# Mutations in a minibinder directed at a phage associated protein

An isoleucine on one strand of the target, a bacterial phage associated protein, lay between a strand and a helix of the starting 89-residue minibinder. All structures and binding effects described here were predicted by computation, not measured.

Target sequence: MKYWLVGASWGGQGHQDQFFVENGYWVLEWESSQQPDQFAKGEKIQVGDRIAIKRMKGQGSSEIKILHIGIVKGVISETNKIICVVDWIVKNLDRNVESRGCFKSIHDPYDKDEWIEKIFCL

Starting binder sequence: DDDEEARREARRRFGEPGVVKPLTVRGDGRTLSVVAALVGDNDDDATLFLLVRSPRRRRLIPYSPSEVARAPPVIRVIFIILLEARRRQ

Modelled complex:
């Protein structure tokens, strides 16, 4: 089981996180020529993995905000799009954690450690 | 191929779909090929059609919007994907 930190803000302002949690999913959408490395990461998501939506707190902040925590229940793929069917089990958090450079739409999966436990604590 | 056959079957039964998407669905160690089609211009009464390919048979399953609301979450997510794709056309 892996832990995923993902973004849900288009252009820093187009916050999609409420729509995602209301409808039980999350999506990564990139044109293949722009961000092929992020798309490849999304293809590694497995059913049963944990997923958390994070948001940047502002330029220069050492922290990120964790908003929602879920369990991946399915993965749907199409051209240039990875969609996770998610059971959002904790919603509308205001949990601040160390940023550790997590500013992209998706990052490499994490194994459980003290930082991950702070993020995914129920 | 199965995508072309699904499009022909949808046309024959229900008319020209507004959007058709081949999807790969992963869950519980299984991978399924699904062709999803959306027929109807109005979000309130658009019909989702799923052609599910299995080794032994193909099944075309219609979902009205009320049936989508009661379906497993994956079906609702597929419906949202197709509605979004239609809006972008």
């Amino acid at each position: 089981m892996k832990y995923w930190l993902v973004g849900a803000s288009w252009g820093g302002q187009g916050h999609q996180d409420q729509f995602f949690v209301e409808n039980g999913y999350w999506v990564l959408e990139w044109e293949s020529s722009q961000q092929p490395d992020q798309f490849a990461k999304g293809e590694k998501i497995q059913v049963g993995d944990r997923i958390a939506i994070k948001r940047m707190k502002g330029q220069g902040s050492s922290e990120i905000k964790i908003l929602h925590i879920g369990i991946v229940k399915g993965v749907i793929s199409e051209t240039n799009k990875i969609i996770c069917v998610v059971d959002w089990i904790v919603k509308n958090l205001d949990r601040n954690v160390e940023s550790r450079g997590c500013f992209k739409s998706i990052h490499d999966p994490y194994d459980k450690d003290e930082w991950i436990e702070k993020i995914f604590c129920l | 191929d199965d995508d072309e056959e699904a499009r022909r079957e949808a046309r024959r039964r229900f008319g020209e779909p507004g959007v058709v998407k081949p999807l790969t669905v992963r869950g519980d160690g299984r991978t399924l090929s699904v062709v999803a089609a959306l027929v109807g211009d109005n979000d309130d009464d658009a019909t989702l059609f799923l052609l599910v390919r299995s080794p032994r048979r193909r099944r075309l399953i219609p979902y009205s919007p009320s049936e989508v609301a009661r379906a497993p979450p994956v079906i609702r997510v597929i419906f949202i994907i197709l509605l979004e794709a239609r809006r972008r056309q």

That isoleucine, target I76, touched L23 and V25 on the binder's first strand and V74, V77 and I81 on its third helix. The strand made backbone hydrogen bonds to target V75 and S77, while the helix extended over target F19, N23, Y25, I83 and V85. Each trial mutated the best binder so far, called the incumbent.

Trial 1. In terms of predicted binding, L23→E, R26→L and I81→A were a large step backward from the starting design. No reliable pose emerged. Binder L23 and I81 had both packed on target I76, and R26 had hydrogen-bonded to the backbone of target E43 and I45. Lost hydrophobic cover, lost hydrogen bonds or a new acid near target E78 could each have contributed.

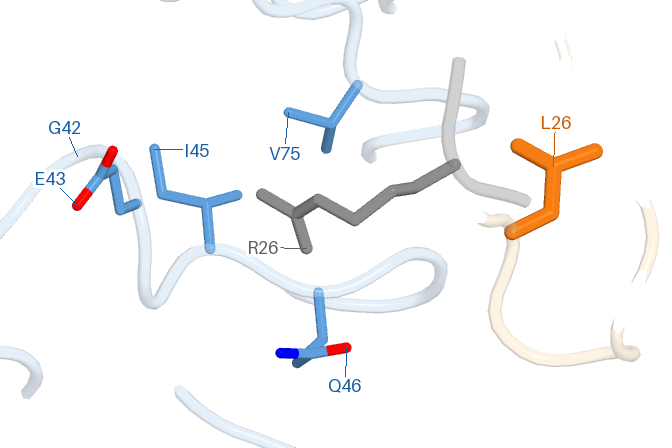
R26→L near target E43, I45, Q46 and V75, laid onto the earlier pose, with the old side chain gray, the new one orange and target residues blue. Dashes in these pictures mark polar contacts in a single prediction; the text counts only contacts that most of the models share.

Trial 2. The computed affinity of the L23→I, I80→E variant came out far behind the incumbent's. The complex could not be modelled with confidence. Binder I80 had rested on target F19, N23 and Y25, a largely aromatic surface likely to suit a carboxylate poorly, although the change on the strand may also have mattered.

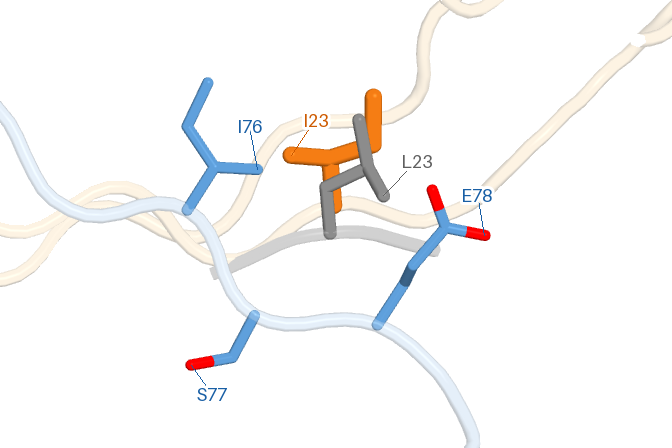
L23→I with target I76, S77 and E78.

Trial 3. The variant with E9→A, G27→V and I75→V was expected to bind more tightly than the incumbent, and replaced it. Binder positions 9 and 75, both helical, had no consistent target contact before or after. Position 27 exchanged a glancing contact with target V47 for one with K73, and binder I80 lost its packing on target F19. These contacts did not explain the gain.

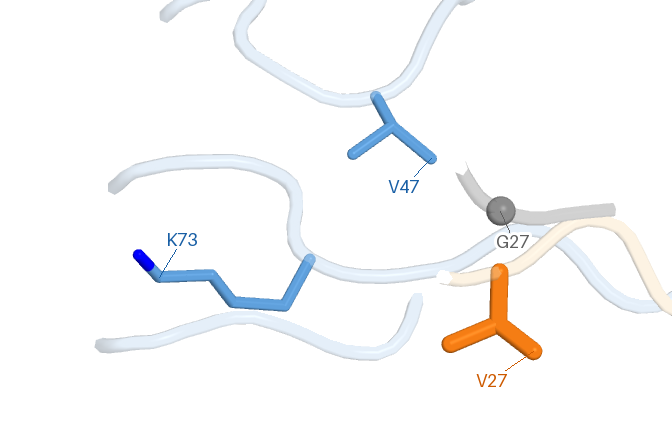
G27→V with target V47 and K73.

Trial 4. With K21→E and L23→I, modelled binding underperformed the incumbent's. Binder K21 had formed a salt bridge with target E78, and glutamate put a like charge there instead, a plausible penalty. Binder I23 retained target I76 but no longer reached E78, and binder I81 lost contact with target I76.

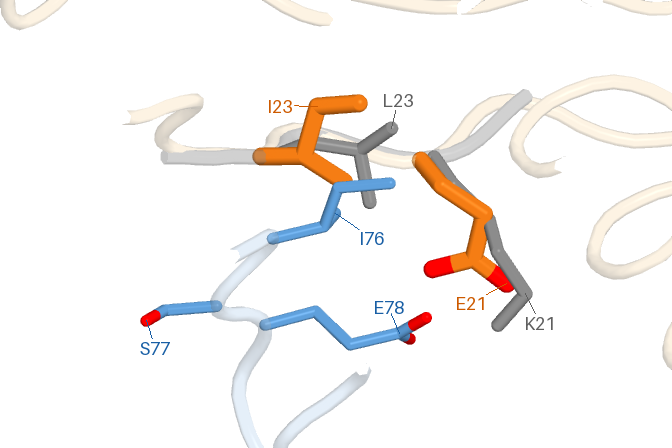
K21→E and L23→I with target I76, S77 and E78.

Trial 5. Introducing R26→L, V77→M and I80→V lowered predicted binding sharply. Binder L26 kept the backbone bond to target V75 and packed on Q46 and V47, but lost arginine's hydrogen bond to I45. Binder M77 added contact with target I83, whereas the shorter V80 no longer reached target N23 or Y25. The pose shifted, breaking the salt bridge from binder R88 to target E29 and the packing of binder K21 on target E78. The added hydrophobic contacts apparently did not compensate.

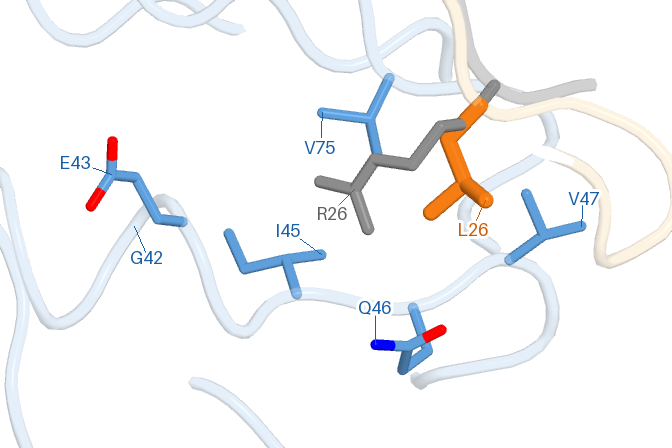
R26→L with target E43, I45, Q46, V47 and V75.

Trial 6. The predicted effect of L23→R, I80→F and I81→T was much weaker binding than the incumbent's. No dependable pose was found. Two aliphatic side chains that had covered target I76 became charged or polar, and the binder's new ring at 80 may have crowded target N23 and Y25.

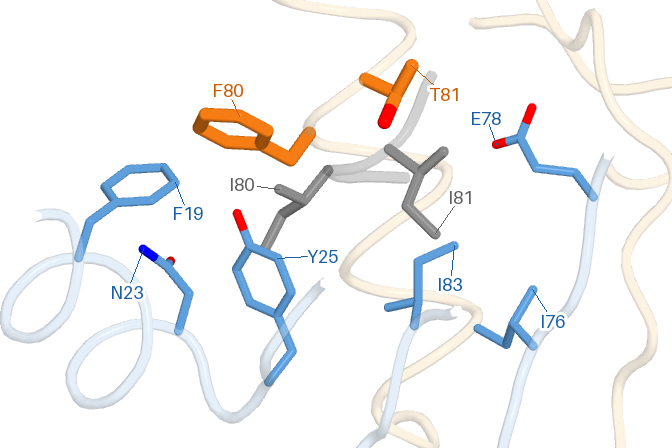
I80→F and I81→T, laid onto the earlier pose, with target F19, N23, Y25, I76 and I83.

Trial 7. For predicted binding, K21→M, V27→G and V68→L were neither a gain nor a loss, so the incumbent stayed. Binder M21 still packed on target E78, suggesting that the salt bridge was dispensable. Binder G27 only grazed the target, and position 68 remained out of contact. Target I76 gained binder I78 as a partner while losing V77 and I81.

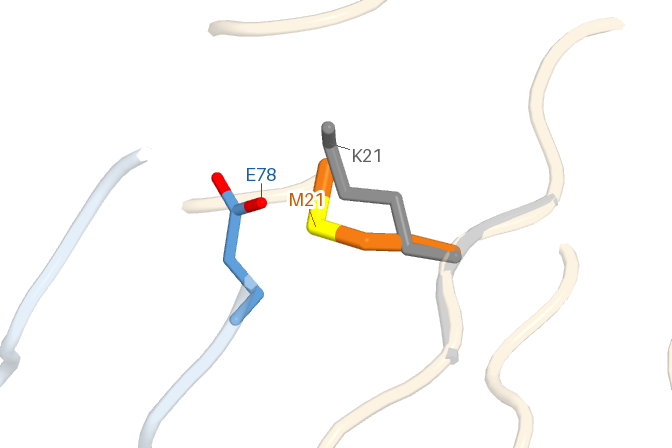
K21→M with target E78.

Trial 8. The modelled affinity of the V74→L, E84→I variant came out about even with the incumbent's, and it was not adopted. Binder L74 kept target I76 but lost V85. Binder I84, unlike the glutamate, packed on target F19, as I80 now did again. This may have offset the departure of binder V77 and I81 from target I76.

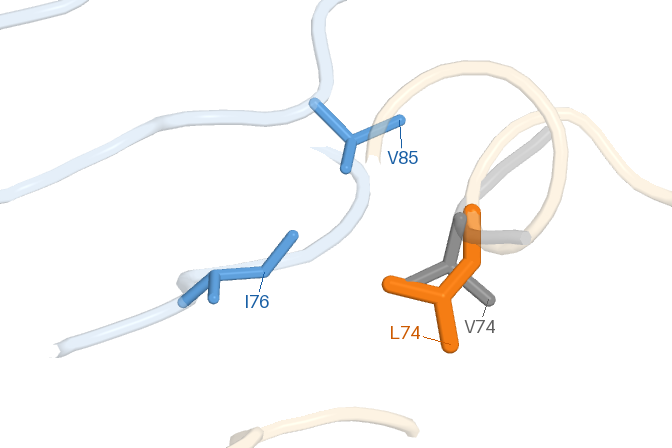
V74→L with target I76 and V85.

Trial 9. The P73→I, R76→H variant was expected to bind far more weakly than the incumbent. Its placement on the target was uncertain. Binder P73 had only brushed target V85, while binder R76 had packed on target N23 and hydrogen-bonded to its backbone. Proline often favors the first turn of a helix, so its removal may have disturbed the local structure.

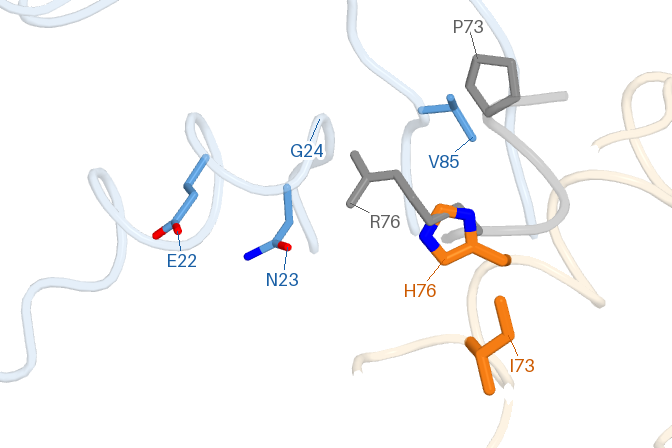
P73→I and R76→H, laid onto the earlier pose, with target E22, N23, G24 and V85.

Trial 10. With K21→M, V27→T and I80→R, computed binding paralleled that of the incumbent, which was retained. Binder M21 again packed on target E78, and T27 hydrogen-bonded to the backbone of target K73. Binder R80 kept the packing on target N23 and Y25 and added a hydrogen bond to N23; its long aliphatic stem presumably stood in for isoleucine. Binder V77 and I81 lost contact with target I76.

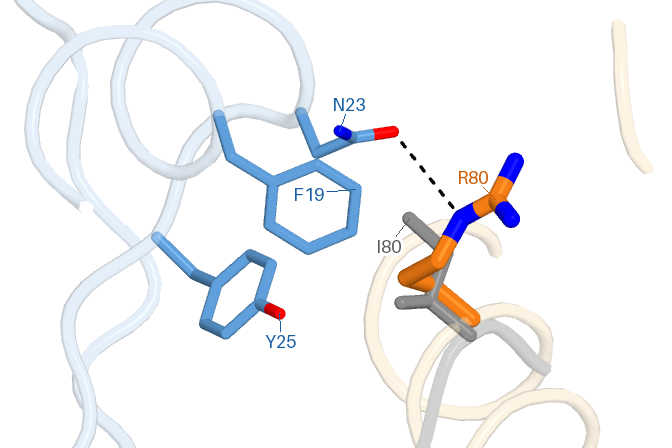
I80→R with target F19, N23 and Y25.

Trial 11. Introducing V74→W and V77→Q greatly reduced predicted binding relative to the incumbent. No credible pose was obtained. Both binder valines had packed on target I76 and V85, with V77 also touching Y25. A bulky indole and a polar amide were probably poor matches for this close hydrophobic packing, though their effects could not be separated.

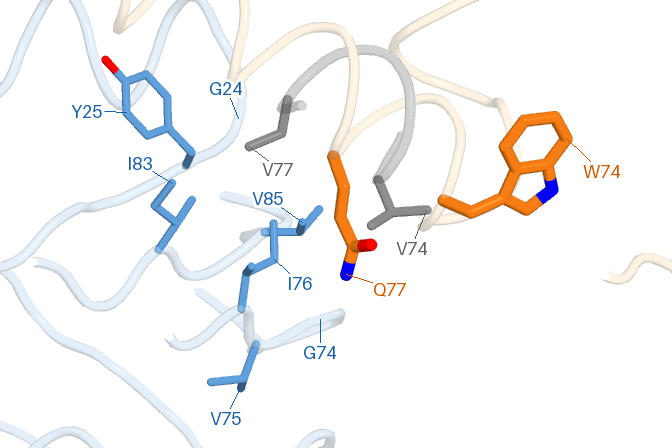
V74→W and V77→Q with target Y25, I76, I83 and V85.

Trial 12. The expected result of V25→R and V77→S was binding far below the incumbent's. The binder adopted a different pose. Its R25 left target I76 and merely skimmed E78, while S77 kept I76 but lost target Y25 and V85. Polar groups on both the strand and the helix appeared ill suited to enclosing the target isoleucine.

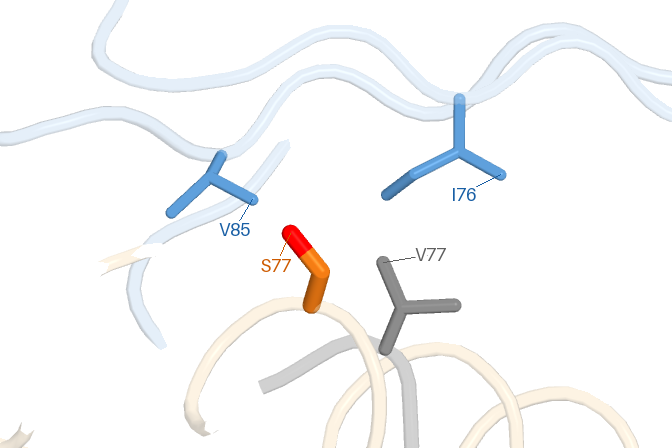
V77→S with target I76 and V85, the old binder laid onto the new pose.

Trial 13. In terms of modelled binding, R76→Y, I80→L and R88→M were neither an advance nor a setback, and were not kept. Binder Y76 still packed on and hydrogen-bonded to target N23, and L80 preserved isoleucine's contacts. Binder M88 left the interface, removing both a salt bridge with target E29 and a like-charge approach to target K81, effects that may have cancelled.

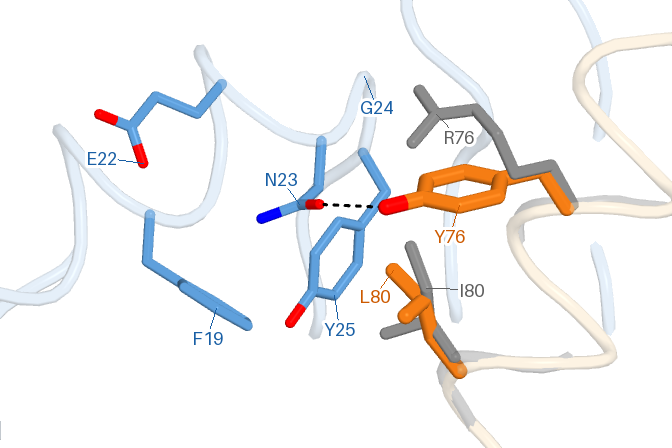
R76→Y and I80→L with target F19, E22, N23, G24 and Y25.

Trial 14. The predicted affinity of the D3→E, I61→R variant came out ahead, making it the new incumbent. Neither position, on the binder's first helix and fourth strand respectively, had a persistent target contact before or after. An effect on the binder's own fold was possible, but direct contacts offered no explanation.

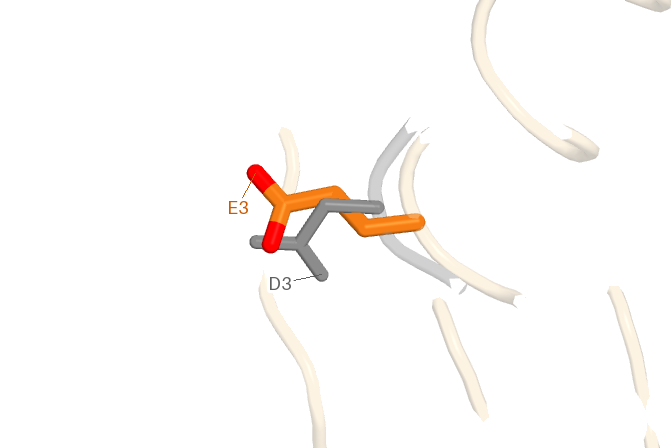
D3→E, with no target residue close enough to be drawn.

Trial 15. The L23→V, R26→K, E84→D variant was expected to bind much more weakly than the incumbent. Binder V23 lost target E78. Binder K26 kept only the backbone bond to target V75, lacking arginine's hydrogen bonds to I45 and Q46, so positive charge alone seemed insufficient. Binder D84 formed a salt bridge with target K81 but approached E29, a like charge. The backbone bond between binder T24 and target S77 also disappeared, suggesting loosened strand pairing.

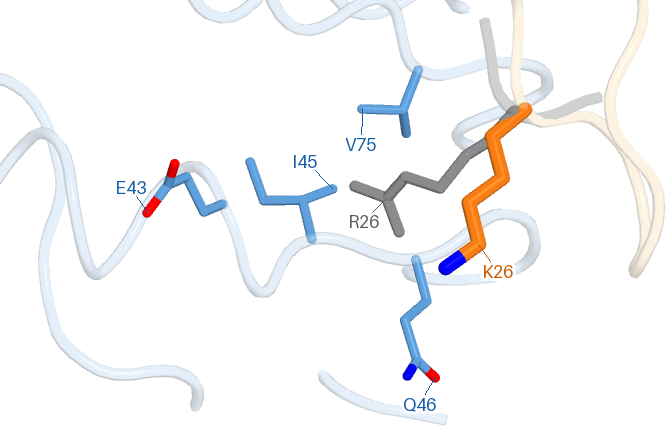
R26→K with target E43, I45, Q46 and V75.

Trial 16. With K21→D, V77→Y and I81→V, modelled binding fell far short of the incumbent's. No pose could be trusted. Aspartate replaced the binder lysine that had paired with target E78, tyrosine added bulk where valine had fitted against target Y25, I76 and V85, and position 81 was shortened beside target I83. Repulsion, crowding and lost packing were all possible causes.

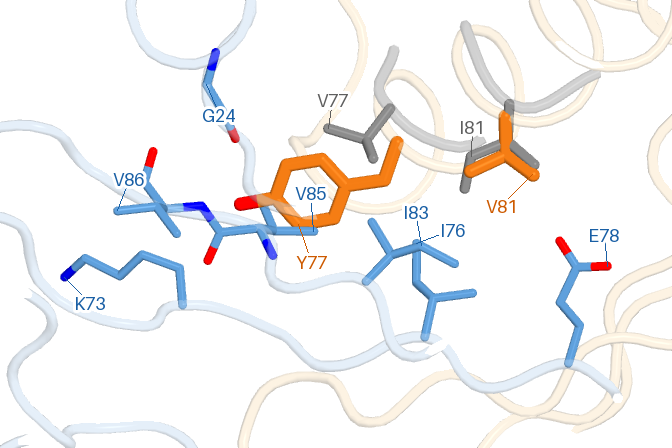
V77→Y and I81→V, laid onto the earlier pose, with target I76, E78, I83 and V85.

Trial 17. Introducing V27→N and R88→E lowered computed binding far below the incumbent's. Binder N27 made only faint contacts, and E88 exchanged the salt bridge with target E29 for probable repulsion. On the helix, binder I78 and I81 gained packing, but on the strand L23 lost target I76 and R26 lost its hydrogen bonds to target I45 and Q46.

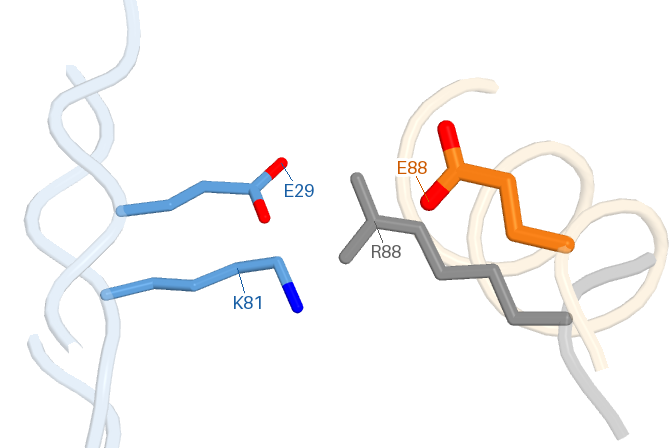
R88→E with target E29 and K81.

The best design was that of trial 14, predicted to bind far better than the start and modelled with a confident interface. It carried D3→E, E9→A, G27→V, I61→R and I75→V, all peripheral to the interface or outside it.

Final binder sequence: DDEEEARRAARRRFGEPGVVKPLTVRVDGRTLSVVAALVGDNDDDATLFLLVRSPRRRRLRPYSPSEVARAPPVVRVIFIILLEARRRQ

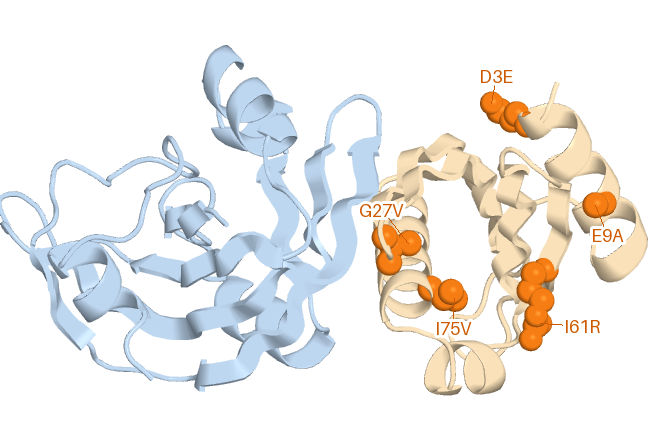
The whole final complex, with the target pale blue, the binder pale orange and side chains that differ from the start as orange spheres.

Because mutations always came in groups, single-position preferences remained inferences. The predictions favored a binder strand paired with target V75 and S77, and aliphatic side chains around target I76: leucine at binder position 23, valines at 25, 74 and 77, and isoleucine at 81, with leucine tolerated at 74. They also favored arginine at 26, hydrogen-bonding to target I45 and Q46, and a side chain at 80 long enough to lie on target N23 and Y25, such as isoleucine, leucine or arginine.

Salt bridges from binder positions 21 and 88 appeared optional, since methionine was tolerated at each. The predictions disfavored variants with acids at 21, 80 or 88, facing target E78, Y25 and E29 respectively, and those with polar or bulky aromatic residues in the cluster around target I76.